A nanobody against the nucleosidase MtnN, substitution by substitution

A tyrosine on a helix, with a phenylalanine for its neighbour, marked a site otherwise rich in lysines and asparagines. The site belonged to the target, 5'-methylthioadenosine/S-adenosylhomocysteine nucleosidase (MtnN) from Buchnera aphidicola subsp. Baizongia pistaciae, and the binder was a nanobody of 122 residues. Nothing was measured at the bench: every structure and every effect came from computational prediction.

Target sequence: MKKEIKKNYRIGIIAALQQEVQILFNKLKNYKINKISNITFYIGNIHNIHVVLAKSGVGKVFSGITCALLLQKYKVKFIINIGSAGSLNKNLKPGSIIIPTNVCYHDVNLTAFGYSIGQIKNCPKTFLSNTLMLKLTEKYLFENKIKYQKKLMISGDIFIDTCEKKSLLKKRFPKAIAVDMEAAAIAHVCYQFNIPILIIKSISDSSDINAADNFKYFINLASKNSSLVTINVLQTLFKNTKNILFDNNNRC

Starting nanobody: EVQLLESGGGEVQPGGSLRLSCAASGFTFSSYYMSWYRQAPGKQREWVSVISSGGSTFYAESVKGRFTISRDNAKNTLYLQMSSLRAEDTAVYYCVKHYDLSTGEVYDMDYWGQGTLVTVKP

Residues are numbered sequentially along each chain, not by an antibody scheme. At the start, the binder's CDR1 and CDR2 loops lay against that aromatic pair, Tyr217 and Phe218, while CDR3 reached across nearby helix and loop residues. Each mutant was built on, and compared with, the best design so far, called the template.

The first substitution, p.His98Phe in CDR3, decreased predicted affinity sharply. The histidine had hydrogen-bonded to the backbone of target Pro94 and rested against Pro94, Phe218 and Leu221. Phenylalanine keeps a ring but cannot make that bond, which may be why the mutant could not be placed reliably on the target.

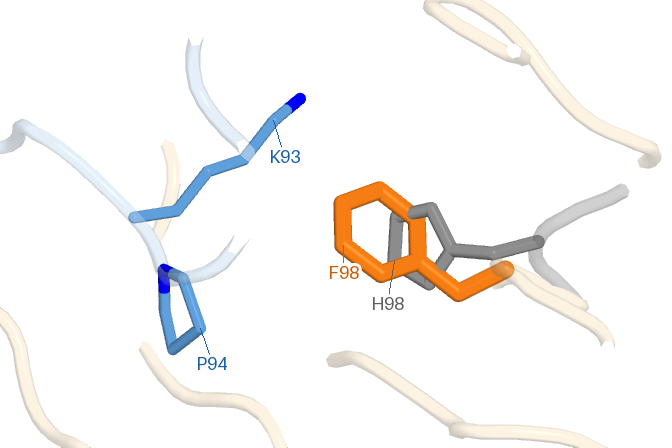
Binder p.His98Phe near target Lys93 and Pro94, with the old binder laid onto the new pose; in close-ups the old side chain is gray, the new one orange and the target's residues blue. Throughout, dashed lines are the polar contacts of just the one model drawn; only those that persist from model to model count as bonds in the text.

With p.Val96Ser, at the base of CDR3, predicted affinity stayed about level. Valine had leaned on target Lys93, and serine hydrogen-bonded to it instead. Elsewhere, binder Asp108 gained a salt bridge to target Lys147, while binder Ser102 lost its hydrogen bond to Lys224. Gains and losses may have cancelled, and the template kept its valine.

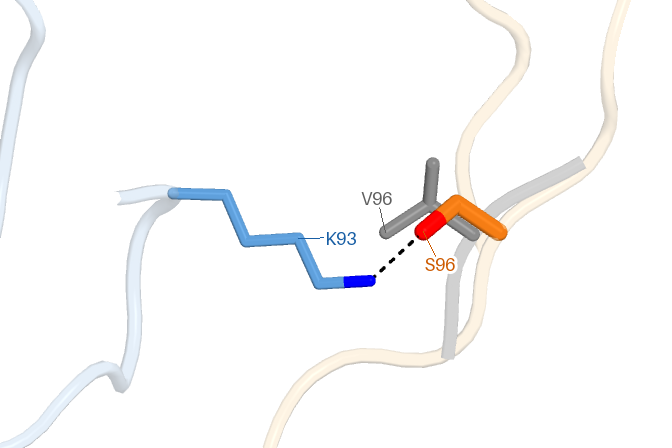
Binder p.Val96Ser beside target Lys93.

A large decrease in predicted affinity followed p.Tyr99Thr in CDR3. The tyrosine had lain against Gly95 in a target strand, with its backbone hydrogen-bonded to Asn225. No dependable arrangement emerged with threonine. Glycine leaves room for a broad ring, and a short, branched side chain probably could not fill it.

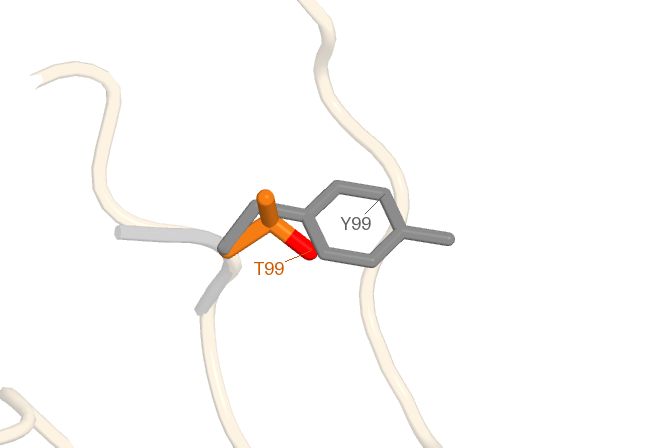
Binder p.Tyr99Thr, with the old binder laid onto the new pose.

Back at the base of CDR3, p.Val96Tyr left predicted affinity essentially unchanged. Tyrosine touched target Lys93 as valine had. New contacts appeared, including binder Tyr37 against Lys93 and binder Phe58 against Asp213, but brought no evident benefit. The position seemed to tolerate bulk, and the template stayed as it was.

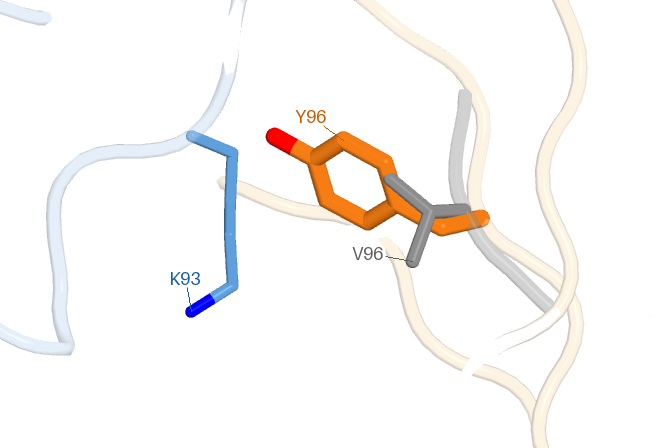
Binder p.Val96Tyr beside target Lys93.

Further along CDR3, p.Ser102Tyr decreased predicted affinity steeply. Serine had sat against Lys224 on the target helix and hydrogen-bonded to it, whereas the mutant's placement was uncertain. Tyrosine also has a hydroxyl, but carries it on a long ring that probably did not fit such close quarters.

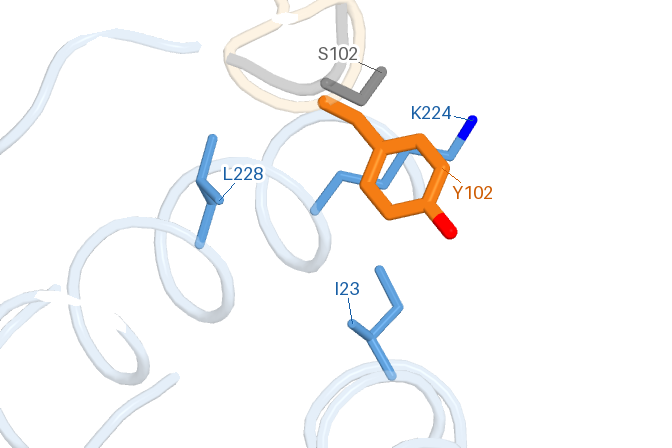
Binder p.Ser102Tyr with target Ile23, Lys224 and Leu228.

The CDR3 substitution p.Val96Ala increased predicted affinity, and this mutant became the template. Alanine still touched target Lys93, so the differences lay elsewhere. Binder Tyr33 and Val50 now met target Tyr217, and binder Ser52 gained a backbone hydrogen bond with it, although binder His98 left Leu221 and Asp110 left Lys147. A small nonpolar residue may have let the nanobody settle toward the helix. Size alone could not explain it, since serine had not helped and tyrosine had not hurt.

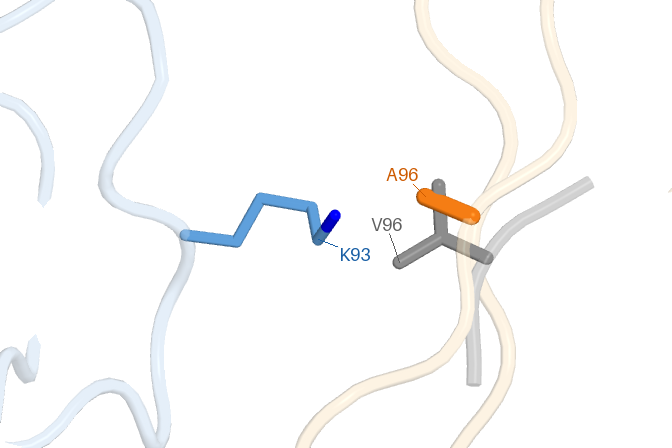
Binder p.Val96Ala beside target Lys93.

Together, p.Phe58Met in CDR2 and p.Leu101Asp in CDR3 greatly decreased predicted affinity. The nanobody adopted a different pose. Phenylalanine had contacted target Asp213 and Tyr217, whereas methionine lay among Pro94, Asp205, Ser206, Asn214 and Phe218. Leucine had nestled against target Ile146 and Leu228, whereas aspartate formed a salt bridge with Lys224. A charge would suit that greasy patch poorly, but the pair did not reveal which substitution did the damage.

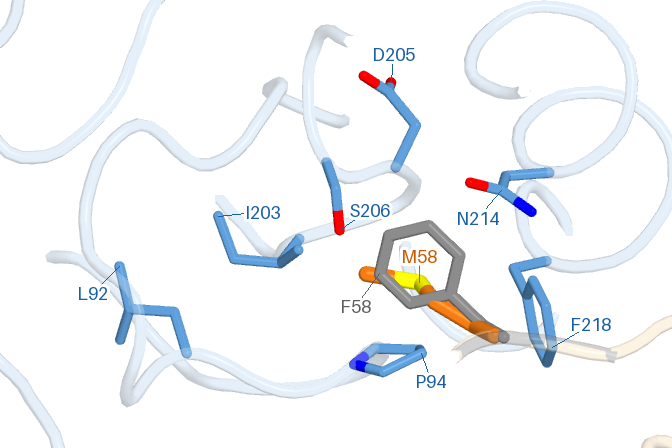
Binder p.Phe58Met, with the old binder laid onto the new pose, among target residues including Pro94, Asp205, Ser206, Asn214 and Phe218.

Pairing p.Lys97Ser with p.Met109Glu, both in CDR3, made little difference to predicted affinity. The lysine had only grazed target Lys93, and both new residues made backbone hydrogen bonds with it. Methionine had spread over target Leu92, Ser96, Lys147, Tyr148 and Gln149; of these, glutamate kept only Ser96, to which it hydrogen-bonded. New polar bonds perhaps just offset the lost packing, and neither substitution was kept.

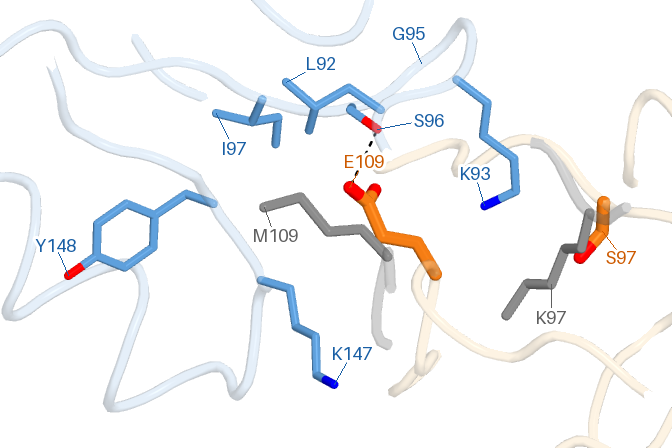
Binder p.Met109Glu and p.Lys97Ser with target residues including Leu92, Lys93, Ser96, Lys147 and Tyr148.

The CDR3 pair p.Lys97Ala and p.Asp108Glu also held predicted affinity about steady. Alanine made a backbone hydrogen bond with target Lys93, so that bond did not require serine. Glutamate, longer than aspartate, turned a marginal contact with target Lys147 into a salt bridge. Binder Met109, however, drew away from Leu92, Tyr148 and Gln149, possibly cancelling the gain. The template was unchanged.

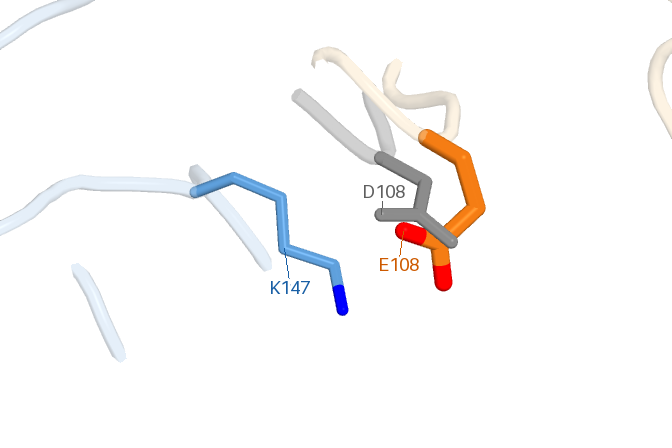
Binder p.Asp108Glu beside target Lys147.

When p.Lys97Ser was combined with p.Met109Tyr, predicted affinity increased, and both substitutions entered the template. Each new residue made a backbone hydrogen bond with target Lys93. In place of methionine's broad contact, tyrosine lay against target Lys147 and hydrogen-bonded to its backbone, while binder Asp110 gained a salt bridge to Lys93. The earlier mutant with Ser97 and Glu109 differed only at position 109, so tyrosine was favored over glutamate there, perhaps for its reach to Lys147. Serine's own contribution was never isolated.

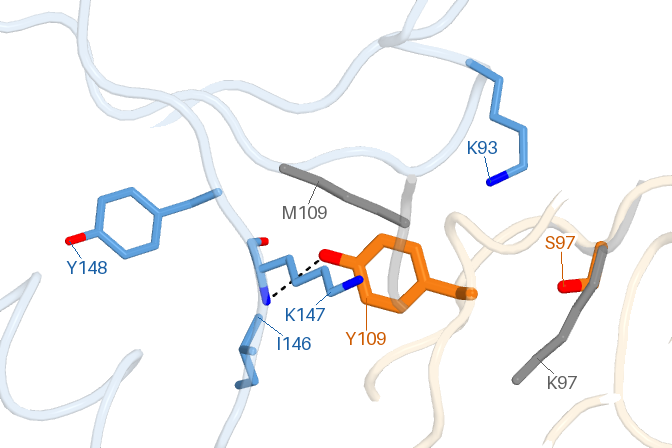
Binder p.Met109Tyr and p.Lys97Ser near target Lys93, Ile146, Lys147 and Tyr148, with the old binder laid onto the new pose.

In CDR2, p.Phe58Leu increased predicted affinity and was carried forward. Leucine touched the same target residues as phenylalanine, Asp213 and Tyr217. Glu61 in the binder framework gained a backbone hydrogen bond with target Asn210, while some CDR3 packing was lost, including that of Tyr109 against Lys147. The smaller side chain may have fitted the helix more comfortably, but the contacts gave no clear explanation.

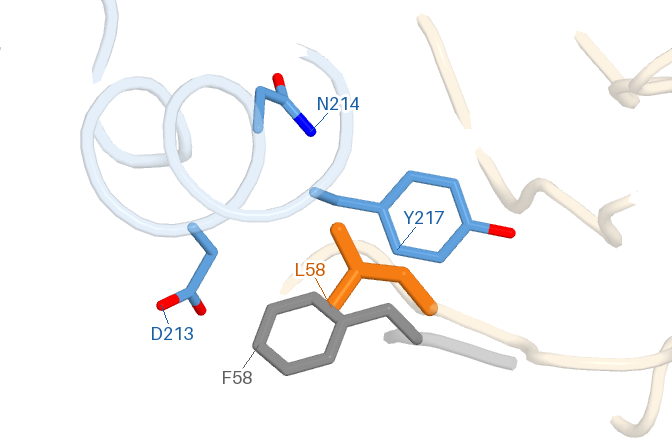
Binder p.Phe58Leu with target Asp213, Asn214 and Tyr217.

On this template, p.His98Asp in CDR3 brought a severe decrease in predicted affinity. Histidine had fitted against target Lys93, Pro94 and Phe218, still bonded to the Pro94 backbone. Aspartate yielded no trustworthy pose, despite the nearby lysine. With phenylalanine also disfavored, the position seemed to need both a ring and a hydrogen-bond donor.

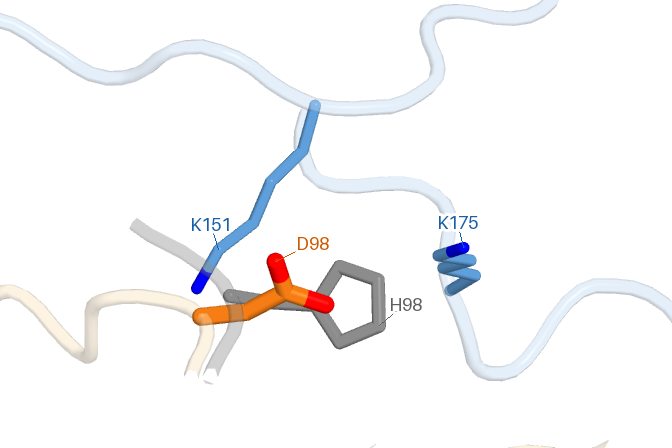
Binder p.His98Asp with target Lys151 and Lys175, the old binder laid onto the new pose.

The mutant carrying p.Leu101His in CDR3 had far lower predicted affinity. Leucine had contacted target Ile146, Asn225 and Leu228, with a backbone hydrogen bond to Asn225; with histidine, the complex could not be modelled with confidence. A polar ring probably suited this largely hydrophobic spot poorly, in keeping with the earlier double mutant that put aspartate here.

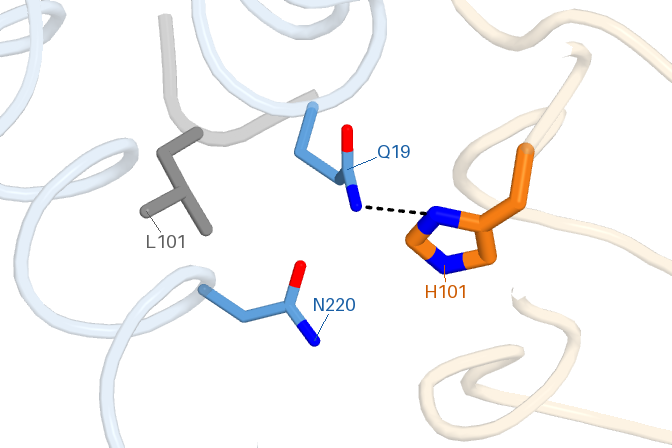
Binder p.Leu101His with target Gln19 and Asn220, the old binder laid onto the new pose.

Combining p.Ser52Leu in CDR2 with p.Tyr109Trp in CDR3 decreased predicted affinity, though less drastically. Tryptophan preserved the backbone hydrogen bond with target Lys93. Leucine touched target Tyr217 but lost serine's backbone bond to it, and binder Tyr33, Val50 and Ser56 lost their contacts with Tyr217 too. Leucine may have crowded these neighbours, outweighing new CDR3 contacts, but neither substitution was tested alone. Neither was retained.

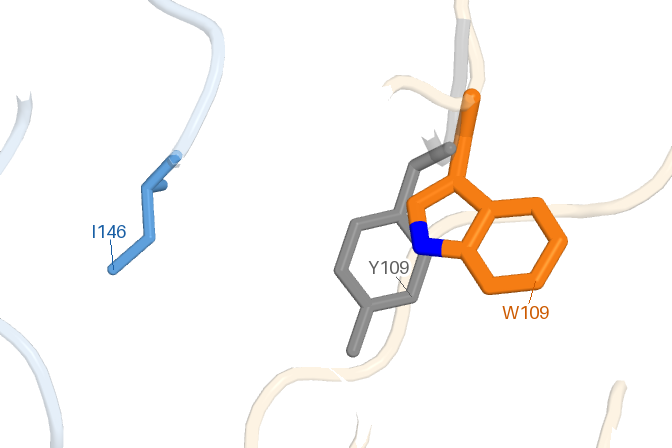
Binder p.Tyr109Trp beside target Ile146.

The best design was therefore the template carrying p.Phe58Leu, p.Val96Ala, p.Lys97Ser and p.Met109Tyr. Its predicted affinity was far above that of the starting nanobody, and its interface was modelled with confidence.

Final nanobody: EVQLLESGGGEVQPGGSLRLSCAASGFTFSSYYMSWYRQAPGKQREWVSVISSGGSTLYAESVKGRFTISRDNAKNTLYLQMSSLRAEDTAVYYCASHYDLSTGEVYDYDYWGQGTLVTVKP

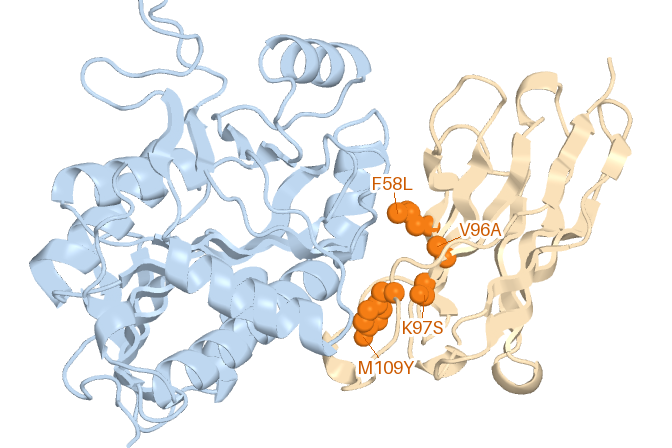
The whole final complex, with the target pale blue, the binder pale orange and the side chains that differ from the start as orange spheres.

Against this target, the predictions favored a CDR3 core of His98 bonded to the target's Pro94 backbone, Tyr99 covering the strand at Gly95, hydrophobic Leu101 against Ile146 and Leu228, and small, polar Ser102 at Lys224. Around it, they preferred alanine at binder position 96, leucine at 58, and tyrosine at 109 alongside serine at 97, with binder Tyr33, Val50, Ser52 and Ser56 gathered around target Tyr217. Binder aspartates 100, 108 and 110 paired with target Lys224, Lys147 and Lys93, although an added salt bridge did not guarantee a gain. The predictions argued against replacing the histidine at 98, shrinking 99, putting polarity or charge at 101, and adding bulk at 102 or, less certainly, at 52.